# Fitting a helical minibinder to an acidic loop surface

The target is a TIGR02217 family protein from Cohaesibacter: MAAFLEIVFPVKIGLGATGGPQRKTQVVQSGSGKEERNQQWANSRRSWDVGTGIRDIYEAEQVLSFFEDVRGRLSGFLFCDPFDLRSCAILGNPSATDQAIGTGDGATTAFQLTKTYGSANPYMRKISKPKQDSVLVAVDGVALDAADFSVDHTTGLVTLADPPAVDAAVTAGFEFYVPVRFDTDDLSIAWENNALISVPSIPVLELIL

The starting design is a 67-residue minibinder: QEREYDLRDAAERRAARREIYRLMAIARRQGRGSPAYRRARRLRDEYIRADARRGLRGVRFRIRLNN

The site is formed mostly by target loops, within the stretches Val139 to Asp148 and Ala161 to Ala168. The nonpolar Val139, Val142 and Leu144 lie among the acidic Asp140, Asp145, Asp148, Asp162 and Asp167. The binder meets this surface with its first two helices and a loop. Every residue numbered 139 or higher belongs to the target.

All structures and binding changes described here are computed predictions, not laboratory measurements. Each variant is made from the best design so far, initially the starting design, and compared with it.

## The arginines and the acidic rim

Binder Arg14, in helix 1, forms a salt bridge with target Asp162, while the loop residue Arg32 grazes Asp167. Is the Arg14→Tyr, Arg32→Ala variant predicted to bind worse than the starting design?

Result: Yes, far worse. The binder adopts a different pose, with Tyr14 against Asp140 and Ala32 making no lasting contact. Removing two positive charges may change how it settles on this acidic surface.

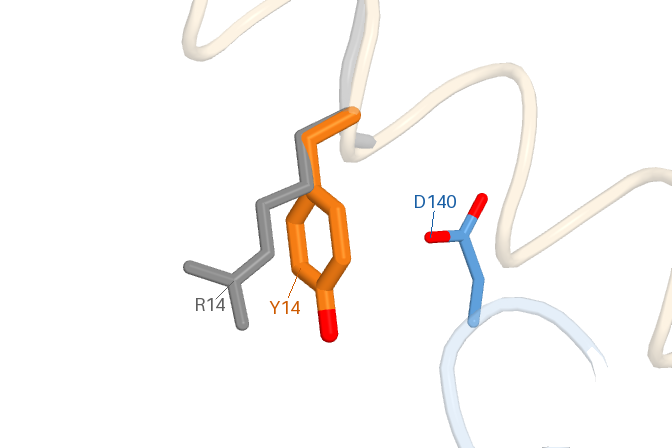
Arg14→Tyr is shown near target Asp140, with the old binder laid onto the new pose, the old side chain gray, the new one orange and the target blue. Dashes in these pictures mark polar contacts in a single prediction; only those that persist from model to model count as bonds in the text.

In helix 1, Arg13 pairs with target Asp145. Arg28 pairs with Asp140, hydrogen-bonds to the Val166 backbone and rests against Asp167 and Ala168. Would Arg13→Glu with Arg28→Asn hurt the binder's modelled grip?

Result: Yes, predicted binding weakens greatly, and no reliable pose emerges. Glutamate probably repels Asp145, and asparagine lacks the reach and charge of Arg28.

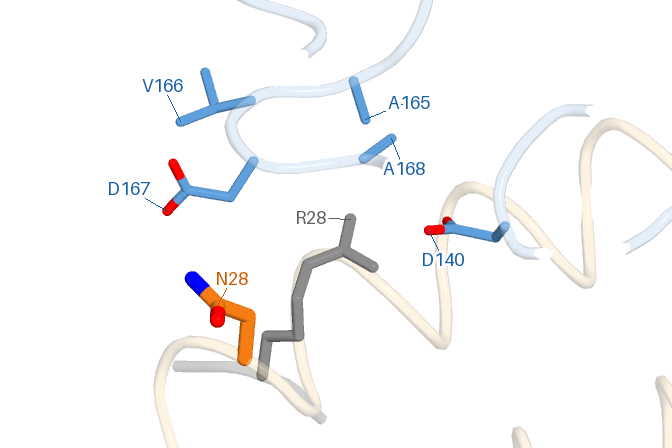
Arg28→Asn is overlaid on the earlier pose beside target Asp140 and Ala165 to Ala168.

Arg17 in helix 1 lies across target Val142 and Leu144 and forms salt bridges with Asp145 and Asp148. Arg44 in helix 2 touches Val142 and hydrogen-bonds to the Asp140 backbone. Do Arg17→Asn and Arg44→Lys improve predicted binding?

Result: No, it falls sharply, and the binder cannot be placed with confidence. Arginine offers a nonpolar stem and a charged tip, and Asn17 likely replaces neither, though Lys44 may share the blame.

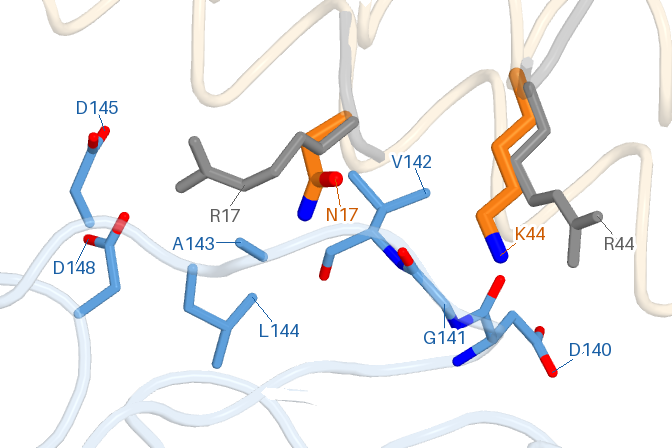
Arg17→Asn and Arg44→Lys are overlaid on the earlier pose near target Asp140, Val142, Leu144, Asp145 and Asp148.

## Around target Val142 and Asp145

Tyr21 in helix 1 contacts target Val139 and Val142 and hydrogen-bonds to the Val142 backbone. Ile48 in helix 2 also touches Val142. How does predicted binding shift, if at all, with Tyr21→Val and Ile48→Leu?

Result: It shifts far downward, leaving the pose uncertain. Valine may be too short to reach the nonpolar patch, and leucine's different branching could also disturb the fit.

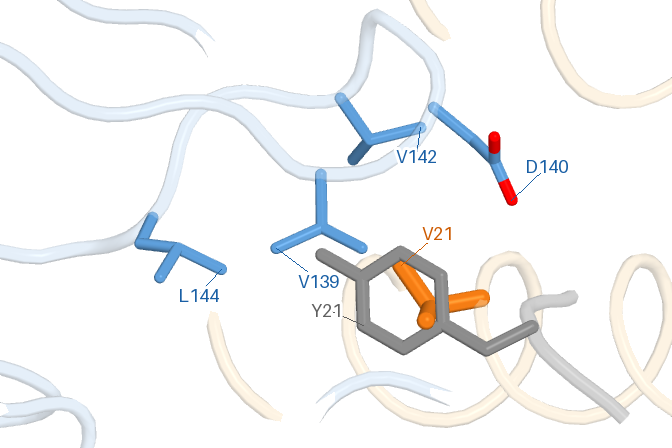
Tyr21→Val is shown with target Val139, Asp140, Val142 and Leu144.

Arg13 and the binder loop residue Arg54 both form salt bridges with target Asp145. Is the Arg13→His, Arg54→Lys variant expected to bind worse than the best design so far?

Result: Yes, much worse, with no dependable pose. Lysine keeps its charge, but histidine is short and mostly neutral, so the pairing with Asp145 plausibly suffers.

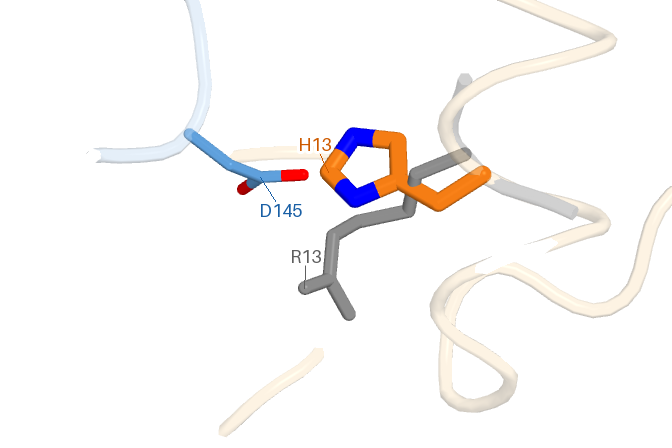
Arg13→His is overlaid on the earlier pose beside target Asp145.

Ala10 in helix 1 only brushes target Asp145, while Tyr21 sits against Val139 and Val142. Would Ala10→Ile with Tyr21→Ile loosen the modelled grip?

Result: No, predicted binding holds about steady, and the starting design stays. Ile10 rests on Asp145, and Ile21 keeps only the Val139 contact. Binder Arg14 also loses its salt bridge with Asp162. The added packing may offset these losses, and the tyrosine's hydrogen bond appears dispensable here.

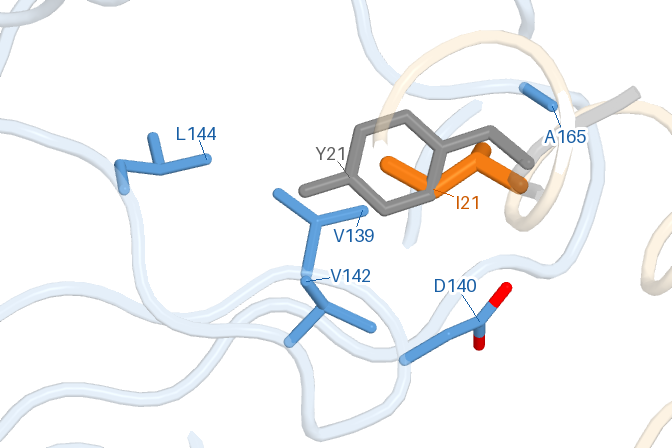
Tyr21→Ile is shown with target Val139, Asp140, Val142, Leu144 and Ala165.

Arg17 spans the target's nonpolar patch and the Asp145 and Asp148 pair, while its helix neighbor Arg18 just reaches Asp162. Do Arg17→Lys and Arg18→Met raise predicted binding?

Result: No, it drops steeply, and no convincing pose remains. Lysine may not bridge two aspartates as arginine's broad guanidinium group can, and Met18 removes a positive charge as well.

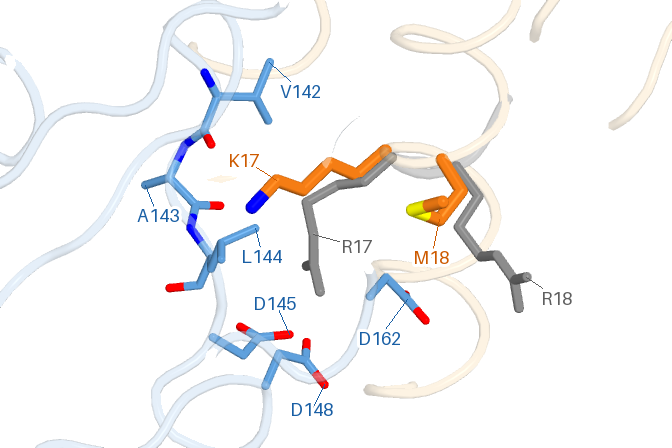
Arg17→Lys and Arg18→Met are overlaid on the earlier pose near target Val142, Leu144, Asp145, Asp148 and Asp162.

Tyr21 covers target Val139 and Val142, and Met24, one helical turn along, leans on Asp140. Which way, if any, does predicted binding move with Tyr21→Ala and Met24→Phe?

Result: It moves far downward, and the binder's placement becomes unclear. Alanine probably leaves the valines uncovered, although this variant alone cannot separate that from the effect of Phe24.

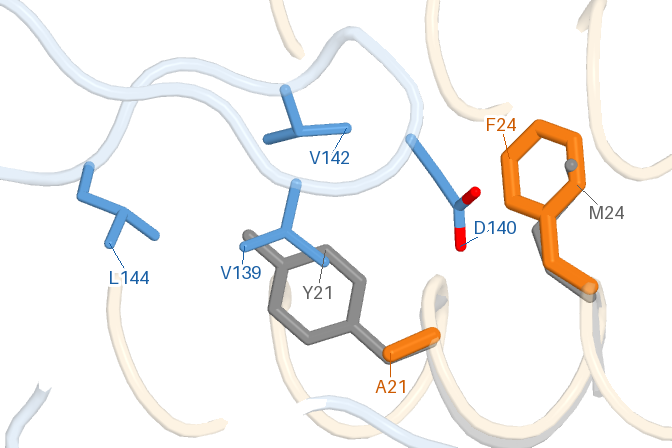
Tyr21→Ala and Met24→Phe are shown with target Val139, Asp140, Val142 and Leu144.

Arg17 and Ile48 meet target Val142 from different helices, with Arg17 also holding Asp145 and Asp148. Is the Arg17→Gln, Ile48→Met variant predicted to be a poorer binder?

Result: Yes, by a wide margin, and it has no trustworthy pose. Glutamine can donate hydrogen bonds but cannot form salt bridges, a likely cost alongside any from Met48.

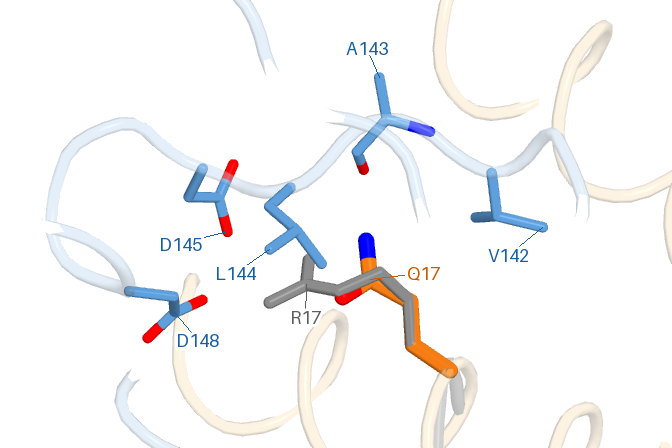
Arg17→Gln is overlaid on the earlier pose near target Val142, Leu144, Asp145 and Asp148.

Tyr21 hydrogen-bonds to the target's Val142 backbone, and Arg54 pairs with Asp145. Would Tyr21→Trp with Arg54→Tyr weaken the binder's predicted hold?

Result: No, it stays about the same, and neither mutation is kept. Trp21 covers Val139, Val142 and Leu144 and hydrogen-bonds to the Val139 backbone. Tyr54 makes no stable contact, Arg14 loses its bridge to Asp162, and Arg17 comes off Leu144. The patch seems to accept a larger ring, perhaps with gains and losses cancelling.

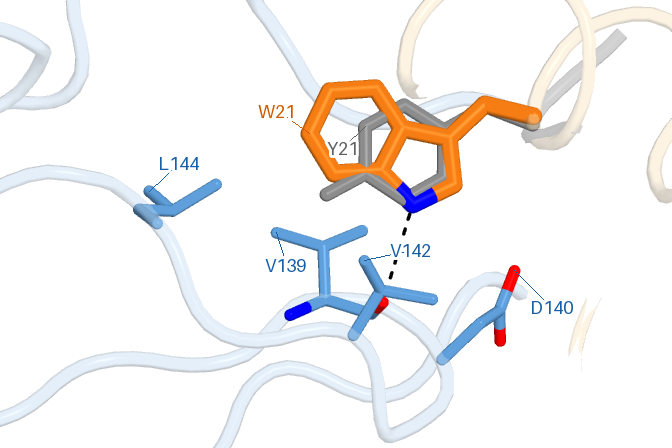
Tyr21→Trp is shown with target Val139, Asp140, Val142 and Leu144.

The same two binder residues, Tyr21 on the valines and Arg54 at Asp145, now receive flexible polar replacements. Do Tyr21→Arg and Arg54→Gln strengthen predicted binding?

Result: No, it is far weaker, with the pose unresolved. Since the Arg54 salt bridge can be lost without an overall penalty, a charge placed on the nonpolar patch is the likelier cause.

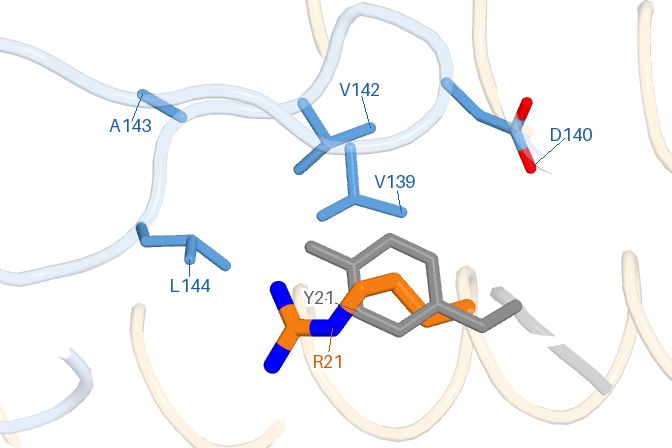
Tyr21→Arg is shown with target Val139, Asp140, Val142, Ala143 and Leu144.

## Helix 1 and the loop from target Asp140

Tyr21 lies on the target's valines, while Arg28 links Asp140 to the Val166 to Ala168 segment. How does predicted binding respond to Tyr21→Phe and Arg28→Val?

Result: It declines greatly, and no reliable pose is found. Phenylalanine preserves the ring, so suspicion falls on Val28, whose side chain can make neither the salt bridge nor the hydrogen bond.

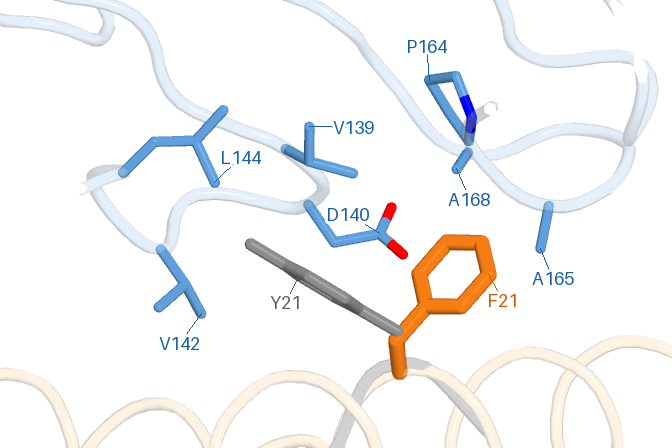
Tyr21→Phe is overlaid on the earlier pose near target Val139, Val142, Leu144, Pro164 and Ala168.

Tyr21 touches target Val139 and Val142, next to Met24 on Asp140. Is the Tyr21→Phe, Met24→Phe variant expected to bind worse than the best design so far?

Result: No, it is predicted to bind better, and both mutations are carried forward. Phe21 contacts Leu144 as well as both valines, and Phe24 stays against Asp140. Binder Arg17 gains packing against Asp145, and Arg44 trades its hydrogen bond to the Asp140 backbone for contact with Gly141.

A ring without a hydroxyl may sit more comfortably on the nonpolar patch, but the gain belongs to the pair. The earlier Ala21, Phe24 variant differs from this one only at position 21, so phenylalanine is clearly favored over alanine there.

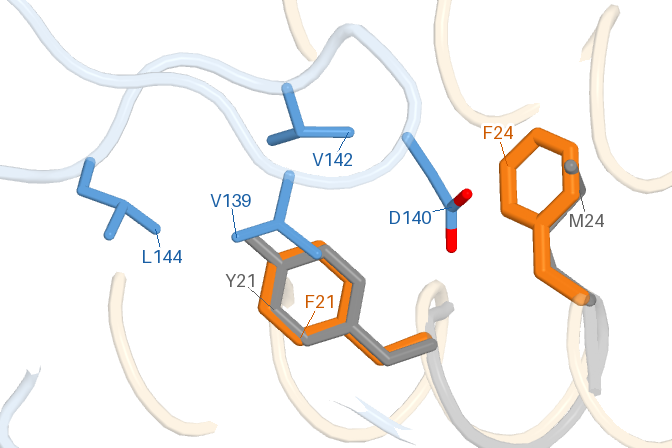
Tyr21→Phe and Met24→Phe are shown with target Val139, Asp140, Val142 and Leu144.

In this new design, Arg13 and Arg17 both lie against target Asp145 and pair with its charge, and Arg17 still reaches Val142, Leu144 and Asp148. Would Arg13→Lys with Arg17→His hurt the modelled grip?

Result: Yes, severely, and the binder has no well-defined placement. Histidine probably lacks the length and charge to hold both aspartates, and lysine may be an imperfect substitute at position 13.

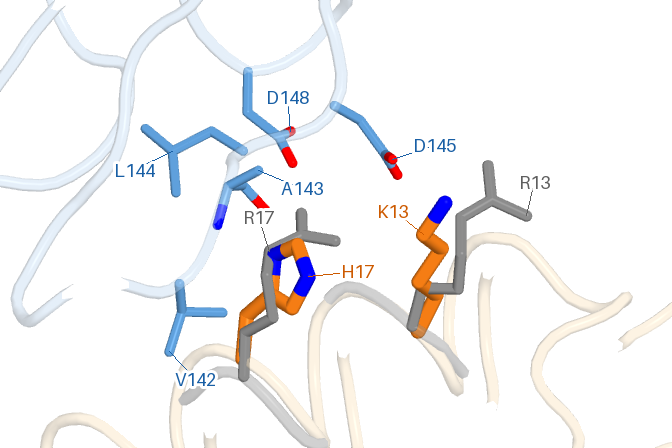
Arg17→His and Arg13→Lys are overlaid on the earlier pose near target Val142, Leu144, Asp145 and Asp148.

## The two helices and their surroundings

Phe21 covers target Val139, Val142 and Leu144, and Tyr47 in helix 2 touches Val142. Do Phe21→Tyr and Tyr47→Phe, which move a hydroxyl from one ring to the other, improve predicted binding?

Result: No, it is far worse. Tyr21 keeps the valines but loses Leu144, Phe47 still touches Val142, and Arg17 loses its packing against Asp145. A hydroxyl may fit poorly at position 21 in this setting or be missed at 47, but these modest contact changes do not fully explain so large a drop.

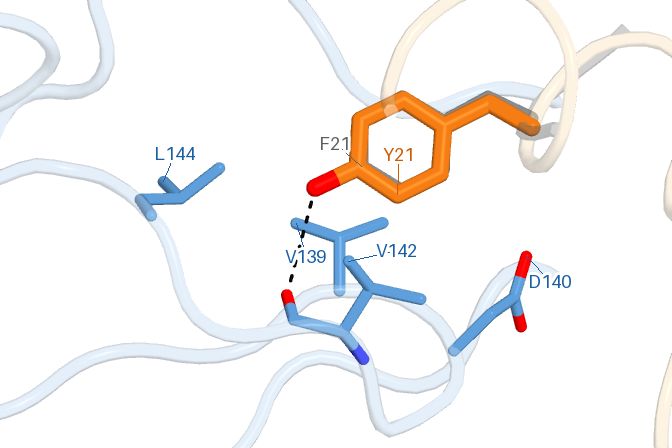
Phe21→Tyr is shown with target Val139, Asp140, Val142 and Leu144.

Binder Asp51 in helix 2 and Leu56 in a loop have no persistent contact with the target. How does predicted binding shift, if at all, with Asp51→Asn and Leu56→Gln?

Result: It shifts upward, and this becomes the best design so far. Neither new residue steadily touches the target, so direct contacts do not explain the gain. Removing a negative charge might ease the approach to an acidic site, but Gln56 could also contribute.

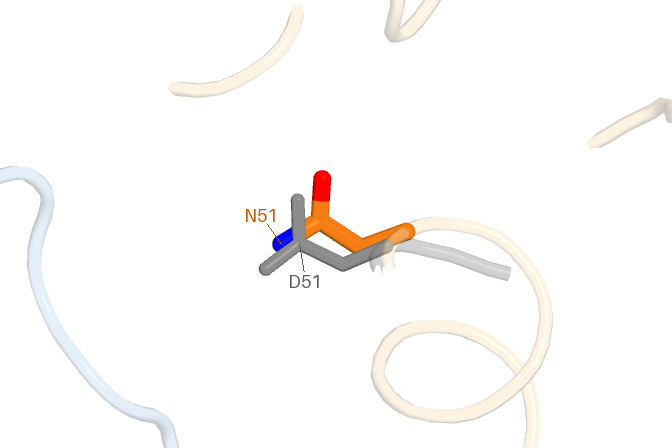
Asp51→Asn is shown with no target residue close enough to draw.

Arg17 still rests on target Val142 and Leu144 and bridges Asp145 and Asp148, while Ala25 in helix 1 skims Ala165. Is the Arg17→Met, Ala25→Ser variant predicted to bind less well?

Result: Yes, far less well, with no credible pose, so neither mutation is kept. Methionine can mimic arginine's stem but not its tip, suggesting that nonpolar contact alone is insufficient, though the effect of Ser25 is not isolated.

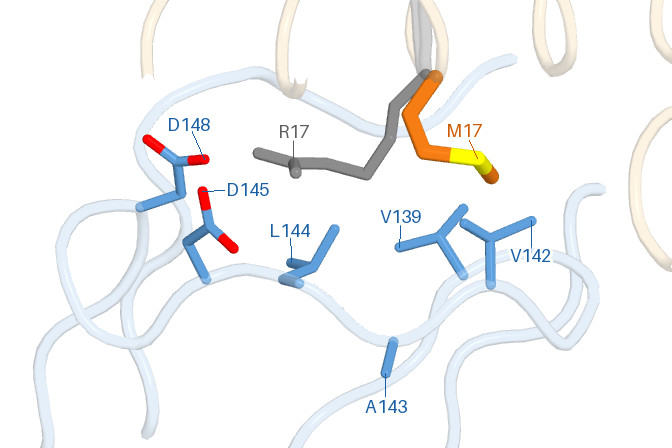
Arg17→Met is overlaid on the earlier pose near target Val139, Val142, Leu144, Asp145 and Asp148.

## The whole interface

The best design overall carries Tyr21→Phe, Met24→Phe, Asp51→Asn and Leu56→Gln. It has a confidently modelled interface and is predicted to bind far better than the start.

Its sequence is: QEREYDLRDAAERRAARREIFRLFAIARRQGRGSPAYRRARRLRDEYIRANARRGQRGVRFRIRLNN

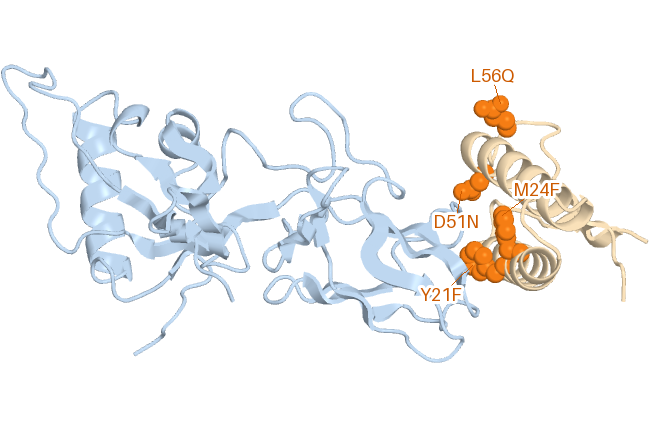
The final complex is shown with the target pale blue, the binder pale orange and the side chains that differ from the start as orange spheres.

The predictions favor a nonpolar center flanked by arginines, carried mainly on helix 1. Binder position 21 suits a large hydrophobic side chain over target Val139, Val142 and Leu144. Phenylalanine does best, together with Phe24 against Asp140, while isoleucine and tryptophan are tolerated in the pairs tried. From helix 2, Arg44 and Tyr47 add packing around Val142.

Around this center, the predictions favor keeping Arg13 at target Asp145, Arg17 between Asp145 and Asp148, and Arg28 between Asp140 and the Val166 backbone. Every variant replacing one of these fares far worse, though always with a second mutation present. In the final model, Arg14 pairs with Asp148 and Asp162, and Arg18 with Asp162. Arg54 appears more replaceable, and the neutral polar pair Asn51 and Gln56 is favored away from the contact surface.

The predictions argue against small or charged residues at position 21, against combining Tyr21 with Phe47, and against shortening, neutralizing or reversing the charge of the key arginines, for which even lysine is not a safe substitute.